# Matching Grease and Charge: A Nanobody on a Bacterial Cell Wall Enzyme

How does a small protein hold on to a surface that is greasy in the middle and charged around it? The target here is a cell wall endopeptidase from Vibrio, an enzyme class that cuts peptide links in the bacterial cell wall. The site offers strands lined with oily and aromatic side chains. Around them stand lysines and arginines, with a few acidic residues on one side. A binder therefore has to cover the oily part with side chains that shun water and meet each charge with its opposite.

The binder is a nanobody, a single antibody domain that reaches the target with three loops (CDR1, CDR2 and CDR3) and some framework residues. Nothing here has been measured: the structures and the effects on binding are all computed.

Target sequence: MDGLAKQRGKLPWPIKGRVLHSYGSTQGGQADWKGMVINANYEQPVKAVYPGKVVFADYLRGYGLVMLIDHGKGDMTLYGYNQVLTKKEGDKVTAGETIALAGDTGGQSRASVYFELRRNSRTENPQRWLTR
Starting nanobody sequence: EVQLVESGGGLVQAGGSLRLSCVASGIDVDQFFLAWYRQPPGNERDWVATILRLYYSYADSVKGRFTVSRDNAKNTLYLQMNSLEPEDTATYYCWDLFKDIWGQGTLVTVSS

In silico complex, binder last:
Amino acid sequence: MDGLAKQRGKLPWPIKGRVLHSYGSTQGGQADWKGMVINANYEQPVKAVYPGKVVFADYLRGYGLVMLIDHGKGDMTLYGYNQVLTKKEGDKVTAGETIALAGDTGGQSRASVYFELRRNSRTENPQRWLTR
Amino acid sequence: EVQLVESGGGLVQAGGSLRLSCVASGIDVDQFFLAWYRQPPGNERDWVATILRLYYSYADSVKGRFTVSRDNAKNTLYLQMNSLEPEDTATYYCWDLFKDIWGQGTLVTVSS
């Protein structure tokens, strides 16, 4: 797997929806968002933005039900707040493949998708990687 | 609270081996997601490896030489470093990916 390095501005969106919270905006109090929150309908399909391998598919405190995909070279994408996970750890996925159904398991008041992009395990602004 | 403590650093000759430990407290075993970083003298911290439950990822510069492992009973993450080179000289840190908490670091010096 060759990672995300050549994919800036080229990744498809994991779900179609309005951005509710942007990376780096204030997350109530002293913390900033380390990902982005995209509006969704309950159980709307959530799609992998790039091919990879599922490396975590379970509940994660603060993130709800999480799908975490390794793309190689220390690059990963995280999809949180899901109602249902449709892949499991060890599964290989393709770009655009449904990996989860959107929900509110992050404790939010409306269905949405939390989306992170990590390089060398550190978060980056994922919107800079998605298509305009 | 999550607390991370590294140990096992020291002086070693090129070609040698060391095993580092990161002891974690305040982490549920099923939420145990740590990375190793290193900071060479006068440089930024570089990613070395990430450990998830059953999944491991390595930087290209250490792949094949470094191996991560875990002991859940001791709540400890290990970094086995083989075929050490002078360029591996750095302070090594463990880091919790989701809580953004660092250990204090342990110094590794690889002499030629």
């Amino acid at each position: 797997m060759d990672g995300l390095a050549k994919q800036r501005g080229k990744l498809p969106w994991p779900i179609k929806g309005r951005v509710l919270h942007s990376y780096g905006s204030t997350q109530g109090g002293q913390a900033d968002w380390k990902g982005m929150v995209i509006n969704a309908n309950y159980e709307q399909p959530v799609k992998a933005v790039y091919p990879g391998k599922v490396v975590f598919a379970d509940y994660l405190r603060g993130y709800g039900l999480v799908m975490l995909i390794d793309h190689g070279k220390g690059d990963m994408t995280l999809y949180g707040y899901n109602q249902v996970l449709t892949k499991k750890e060890g599964d290989k996925v393709t770009a655009g493949e449904t990996i989860a159904l959107a929900g509110d398991t992050g404790g939010q008041s409306r269905a949405s998708v939390y989306f992170e992009l990590r390089r060398n395990s550190r978060t980056e602004n994922p919107q800079r990687w998605l298509t305009r | 609270e999550v607390q991370l403590v590294e140990s096992g650093g020291g002086l070693v000759q090129a070609g040698g081996s060391l095993r580092l430990s990161c002891v974690a407290s305040g982490i549920d075993v099923d939420q145990f997601f740590l990375a190793w970083y290193r900071q060479p003298p006068g440089n930024e911290r570089d990613w070395v490896a990430t450990i998830l439950r059953l999944y491991y990822s390595y930087a290209d510069s250490v792949k094949g030489r470094f191996t991560v492992s875990r002991d859940n009973a001791k709540n400890t993450l290990y970094l086995q470093m083989n075929s050490l080179e002078p360029e591996d000289t750095a302070t090594y840190y463990c880091w919790d990916l989701f809580k953004d908490i660092w250990g204090q670091g342990t110094l590794v010096t690889v002499s030629s």

Residues are counted straight along each chain as shown, not by an antibody numbering scheme. The starting design is the first "best design so far", and each mutant is compared with whichever design holds that place.

## 1. Y to Q at position 55

Y55 sits in the binder's CDR2. Its ring lies against V55 and D70 of the target, and it also hydrogen-bonds to D70.

Re: Y to Q at position 55 on this binder, the prediction is that it binds the target much more loosely. The starting design stays in place. Q55 still touches the target's V55 but loses D70 altogether, and nearby R53 no longer packs on D58. A likely reason is that glutamine has no aromatic ring to spread over this patch.

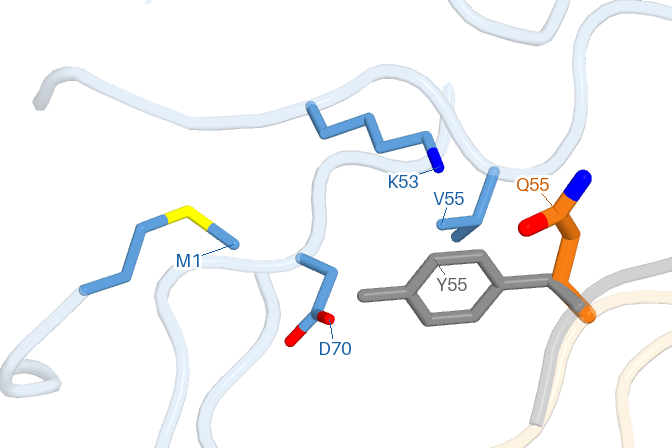
Y to Q at position 55, with the old side chain in gray, the new one in orange and target residues, including V55 and D70, in blue. Each close-up shows one of several predicted models, with close polar atoms joined by dashes; a bond that most other predictions lack is treated as absent in the text.

## 2. Substitutions at positions 50, 55, 97 and 98

This mutant combines T to I at position 50, Y to H at position 55, L to S at position 97 and F to Y at position 98. In the best design so far, T50 hydrogen-bonds to the target's S121, and Y55 holds V55 and D70. In CDR3, L97 packs on S121 and bonds through its own backbone to R118, while F98 nestles among L60, Y63, L78 and R118.

What the four do together, basically, is reduce binding by a wide margin, according to the prediction. The starting design is kept. The model finds no dependable placement for this mutant, so its new contacts are unknown. One possible factor is that isoleucine lacks the hydroxyl that T50 offers S121, but the four effects cannot be separated.

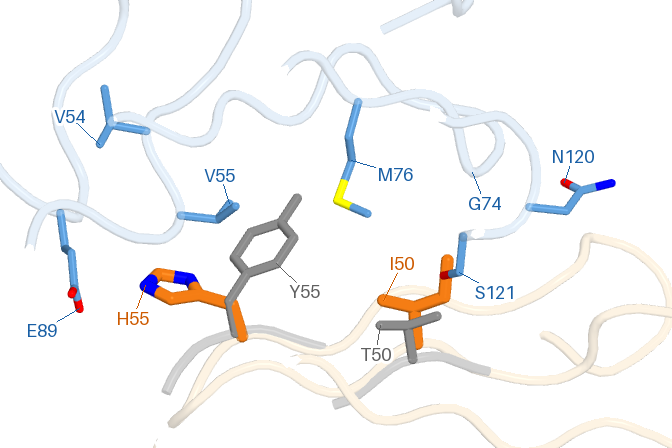
T to I at position 50 and Y to H at position 55, laid onto the earlier design's pose, near target residues V55, G74, N120 and S121.

## 3. Substitutions at positions 30, 31, 33 and 52

Here D becomes S at position 30, Q becomes Y at position 31, F becomes P at position 33 and L becomes Q at position 52. D30 has no steady contact. Q31 packs on the target's L60, and its side chain bonds to the backbone of R61. F33 covers F56 and L60, and L52 covers V55 and L68.

If these substitutions are made, binding to the target is likely to be far poorer. The best design so far is unchanged. The binder shifts: Y31 only grazes R61, P33 keeps F56 and L60, and Q52 meets F56 and the backbone of Y59. L97 gains L68, but Y37 and W47 lose N120, and T50 loses its bond to S121. Those lost contacts probably outweigh the new ones.

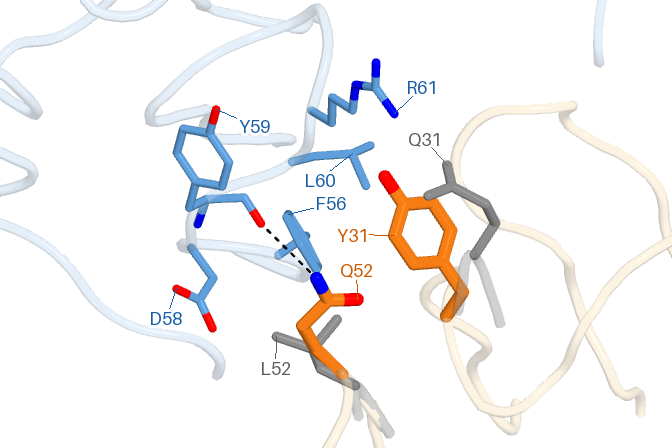
Q to Y at position 31 and L to Q at position 52, with the old binder laid onto the new pose, near target residues F56, Y59, L60 and R61.

## 4. Substitutions at positions 30, 53, 57 and 98

The changes are D to S at position 30, R to Y at position 53, S to R at position 57 and F to D at position 98. Neither D30 nor S57 steadily touches the target. R53 packs on F56 and D58 and forms salt bridges with D58 and E89; F98 fills the pocket made by L60, Y63, L78 and R118.

Modeling suggests that this set, versus the best design so far, greatly loosens binding to the target. The starting design remains the reference. No trustworthy pose emerges, so new contacts cannot be read. Tyrosine carries no positive charge to answer D58 and E89, which may be part of the problem.

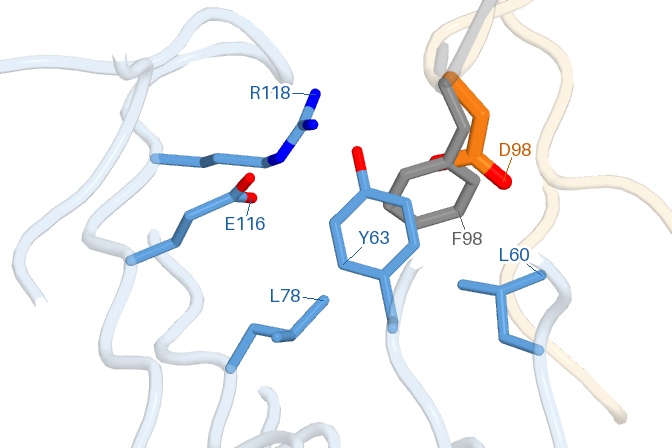
F to D at position 98, laid onto the earlier design's pose, near target residues L60, Y63, L78 and R118.

## 5. L to Q at position 97

L97 lies in CDR3, where it packs on the target's S121 and uses its own backbone to hydrogen-bond to R118.

There is reason to expect that L to Q at position 97 makes binding to the target much weaker. The mutant is set aside. Yet Q97 keeps both old contacts and adds a hydrogen bond to S121; the only listed loss is L52's packing on V55. These contacts do not explain so large a predicted drop.

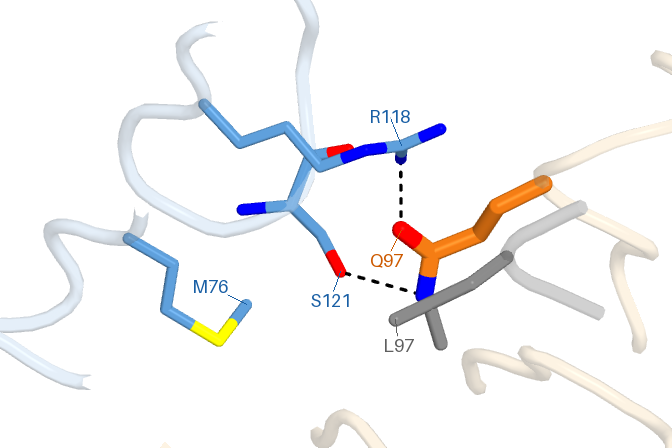
L to Q at position 97, near target residues M76, R118 and S121.

## 6. Substitutions at positions 52, 55, 97 and 98

This mutant carries L to Y at position 52, Y to I at position 55, L to M at position 97 and F to G at position 98. The old residues span the oily strands: L52 on V55 and L68, Y55 on V55 and D70, L97 on S121 and R118, F98 on L60, Y63, L78 and R118.

Were the binder to take on all four, the predicted result would be a severe loss of binding. The starting design is still the best so far. The model cannot settle on a pose. Glycine has no side chain to fill the space F98 occupies, a plausible contributor among several.

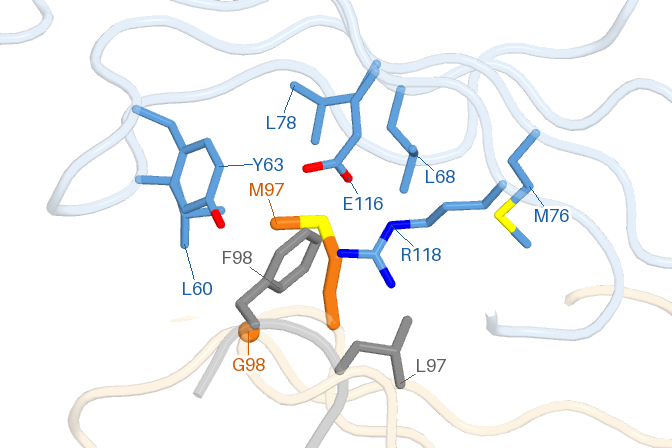
L to M at position 97 and F to G at position 98, near target residues L60, Y63, L78 and R118.

## 7. L to E at position 52

L52, in CDR2, packs on two oily target residues, V55 and L68.

Re: L to E at position 52 on this binder, the prediction is that it binds the target far more loosely. The substitution is not kept. The modeled position of E52 is too uncertain to give contacts. The likely cause is a negative charge placed where the target offers oily side chains.

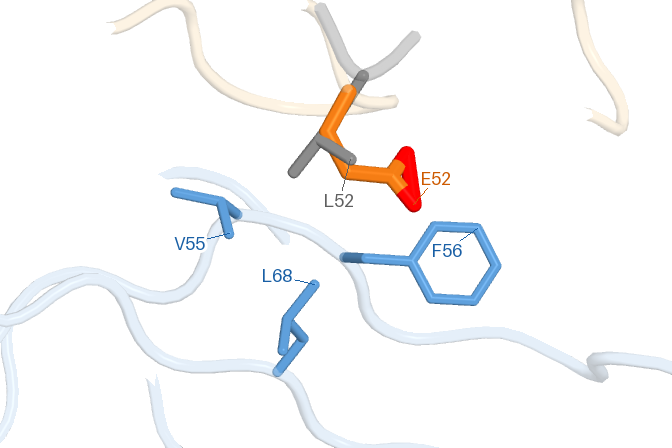
L to E at position 52, laid onto the earlier design's pose, near target residues V55, F56 and L68.

## 8. Substitutions at positions 33, 52, 53 and 57

Now F becomes W at position 33, L becomes V at position 52, R becomes A at position 53 and S becomes D at position 57. F33 packs on the target's F56 and L60, L52 on V55 and L68, and R53 on F56 and D58, with salt bridges to D58 and E89. S57 makes no steady contact.

What this combination does, basically, is reduce binding sharply, or so the prediction runs. The starting design holds its place. The interface cannot be modeled reliably. Alanine has neither the charge nor the length of R53, which may leave D58 and E89 unanswered.

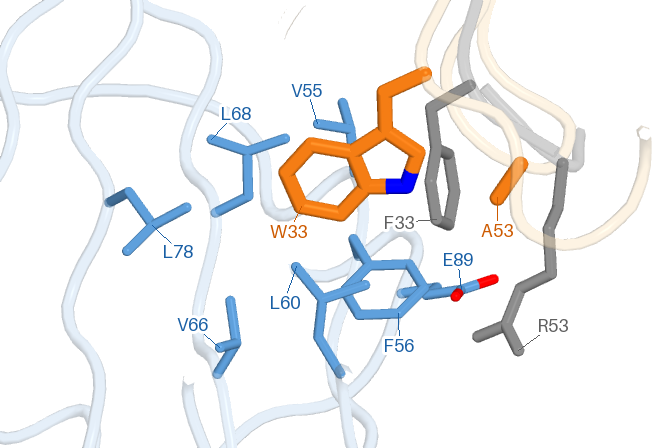
F to W at position 33 and R to A at position 53, near target residues F56, L60, L68 and E89.

## 9. F to D at position 98

F98 of CDR3 packs on the target's L60, Y63, L78 and R118. This mutant changes that residue alone.

If F to D at position 98 is made, binding to the target is likely to be much poorer. The best design so far does not change. The pose is unreliable, so any contact D98 makes is unknown. Aspartate is small and charged, and probably leaves L60, Y63 and L78 uncovered.

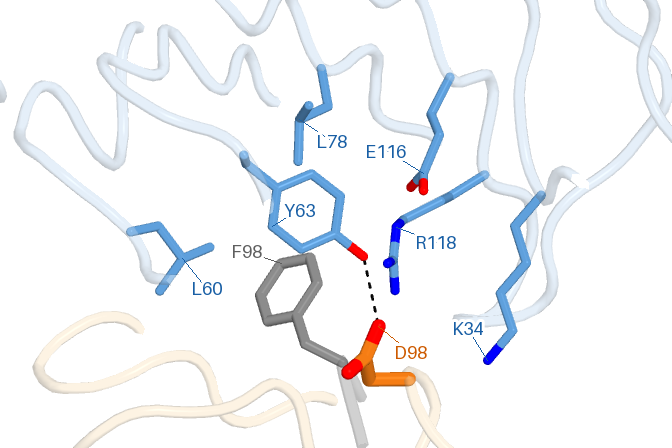
F to D at position 98, near target residues K34, L60, Y63, L78 and R118.

## 10. Substitutions at positions 33, 50, 55 and 98

The set is F to Q at position 33, T to L at position 50, Y to M at position 55 and F to Y at position 98. F33 covers the target's F56 and L60, T50 bonds to S121, Y55 meets V55 and D70, and F98 sits among L60, Y63, L78 and R118.

Modeling suggests that these substitutions, versus the best design so far, loosen binding to the target severely. None is carried forward. No contacts can be assigned with confidence. Polar glutamine is a poor match for oily F56 and L60, though its share of the loss is unknown.

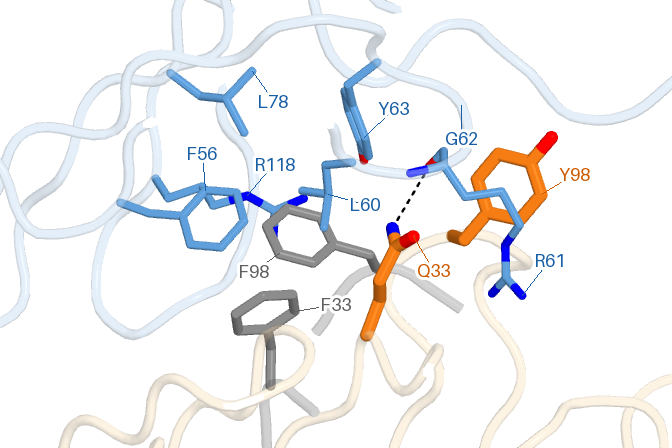
F to Q at position 33 and F to Y at position 98, near target residues F56, L60, Y63, L78 and R118.

## 11. L to R at position 54

L54 is in CDR2, beside R53, and has no steady contact with the target.

There is reason to expect that L to R at position 54 makes binding to the target stronger. The mutant becomes the best design so far, and R54 is carried forward. R54 itself shows no steady contact, while R53 loses its packing on D58 and W102 its packing on R122. The contacts therefore do not account for the gain; a general pull between the added positive charge and the target's nearby acids is possible.

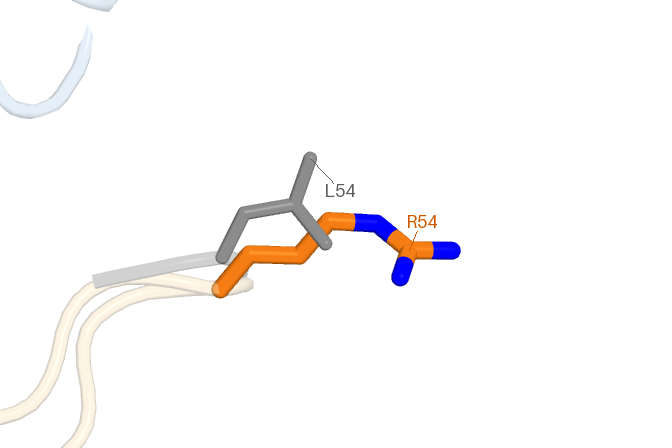
L to R at position 54, where no target residue is close enough to be drawn.

## 12. Substitutions at positions 33, 55, 97 and 98

On the design carrying R54, this mutant places F to Y at position 33, Y to F at position 55, L to Y at position 97 and F to Y at position 98. F33 packs on the target's F56 and L60, Y55 on V55 and D70, L97 on S121, and F98 on L60, Y63, L78 and R118.

Were the binder to take on this set, the expected result would be a heavy loss of binding. The R54 design stays. The model gives no clear pose. The hydroxyls added at positions 33 and 98 may suit oily L60 badly, but no single change can be blamed.

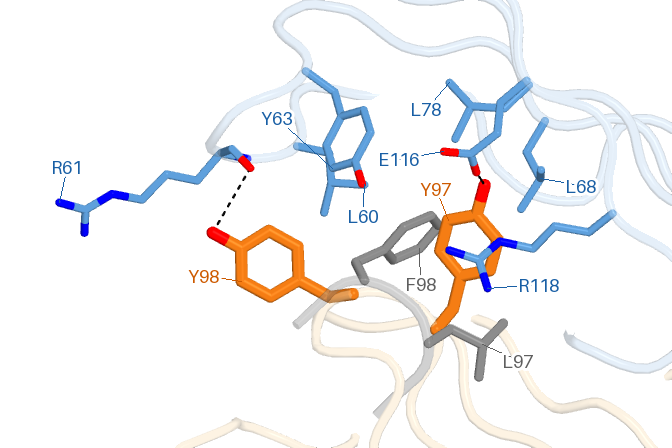
L to Y at position 97 and F to Y at position 98, near target residues L60, Y63, L78 and R118.

## 13. Substitutions at positions 33, 53, 55 and 97

This time F becomes N at position 33, R becomes L at position 53, Y becomes F at position 55 and L becomes I at position 97. F33 covers the target's F56 and L60. R53 packs on F56 and pairs with D58 and E89, Y55 holds V55 and D70, and L97 meets S121 and R118.

Re: these four on this binder, the prediction is that it binds the target far more loosely. The R54 design is retained. The mutant's contacts cannot be resolved. Leucine gives up the charge that R53 offers D58 and E89, a reasonable but unisolated explanation.

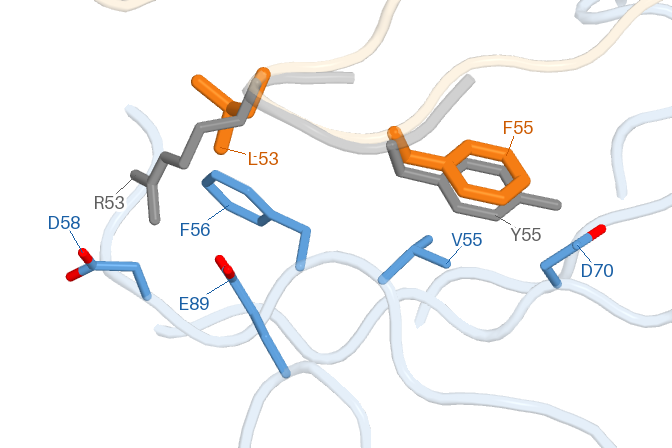
R to L at position 53 and Y to F at position 55, near target residues V55, F56, D58, D70 and E89.

## 14. Substitutions at positions 53, 55, 95 and 98

Here R becomes M at position 53, Y becomes F at position 55, W becomes K at position 95 and F becomes I at position 98. R53, Y55 and F98 make the contacts already described; W95, in CDR3, packs on the target's S121 and R122.

What the four do, basically, is reduce binding, by a plain margin in the prediction. The R54 design remains the best so far. The binder shifts. M53 keeps F56 but loses both salt bridges, F55 keeps V55 and D70 and adds M76, and I98 keeps only L60 and Y63. K95 has no steady contact, perhaps because its positive charge is repelled by R122.

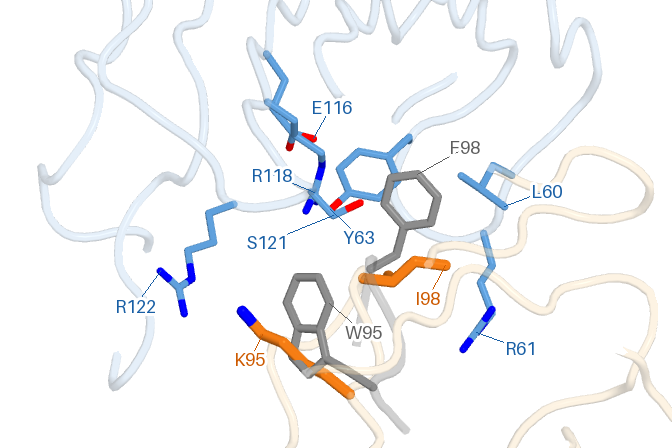
W to K at position 95 and F to I at position 98, near target residues L60, Y63, R118, S121 and R122.

## 15. Substitutions at positions 34, 55, 97 and 98

The changes are L to M at position 34, Y to F at position 55, L to D at position 97 and F to E at position 98. L34 has no steady contact. Y55 holds the target's V55 and D70, L97 meets S121 and R118, and F98 packs on L60, Y63, L78 and R118.

If these substitutions are made, binding to the target is likely to be better. All four join R54 in the best design so far. The binder shifts: D97 forms salt bridges with K34 and R118, and E98 with R61. F55 packs on V55, L68 and M76, F32 reaches Y63, and F33 trades F56 and L60 for L68 and L78. M34 still touches nothing steadily. The new acids facing basic residues probably help, though the four effects are not separated.

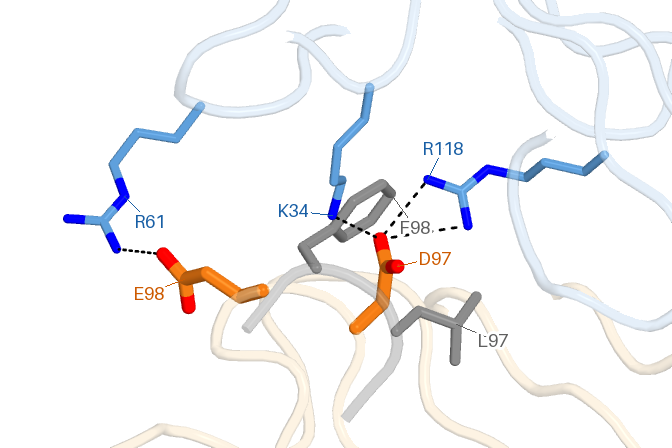
L to D at position 97 and F to E at position 98, with the old binder laid onto the new pose, near target residues K34, R61 and R118.

## The overall best design

The last mutant is the overall best, and is predicted to bind better than the starting design. It differs from the start by M34, R54, F55, D97 and E98. In its modeled interface, R54 now forms a salt bridge with the target's E89.

Final nanobody sequence: EVQLVESGGGLVQAGGSLRLSCVASGIDVDQFFMAWYRQPPGNERDWVATILRRFYSYADSVKGRFTVSRDNAKNTLYLQMNSLEPEDTATYYCWDDEKDIWGQGTLVTVSS

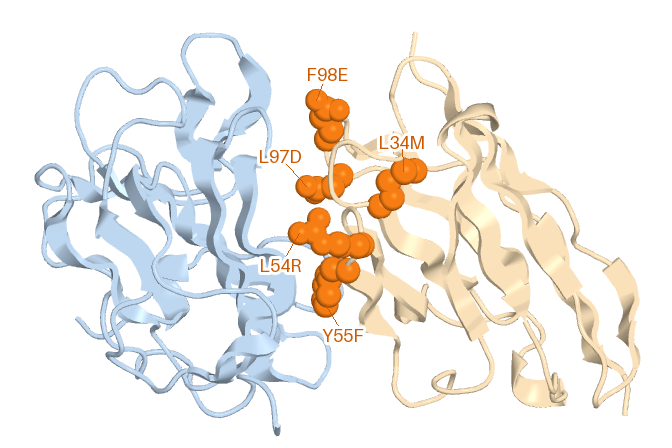
The whole final complex, with the target in pale blue, the binder in pale orange and the side chains that differ from the start as orange spheres.

## What this target wants from a binder

The predictions favor oily or aromatic side chains over the target's strands. At position 52, leucine is the choice to keep: glutamate alone is predicted to be very harmful, and other replacements appear only in losing sets. Position 55 favors an aromatic ring. Glutamine alone fares badly, while phenylalanine occurs in both losing and winning sets. Phenylalanine at position 33 is also worth keeping, since every set that replaces it loses.

Charge should be matched to its opposite. Arginine at position 54 is the one gain seen in isolation, and arginine at position 53 is a sensible companion near the target's acids. Acids at positions 97 and 98 can pair with K34, R61 and R118, but they are supported only as part of a set that also shifts the binder. Aspartate at position 98 in the original setting is strongly disfavored, so an acid there is no safe single change.

At the edge, T50 and W95 make useful contacts with S121, and W95 also covers R122; replacements were tried only in combinations, all of them losing. Y37, W47 and D60 touch N120, G74 and K73 but were never varied, so their importance is untested. Above all, the predictions advise against putting a charge on the oily strands unless it has a partner and other side chains cover the grease.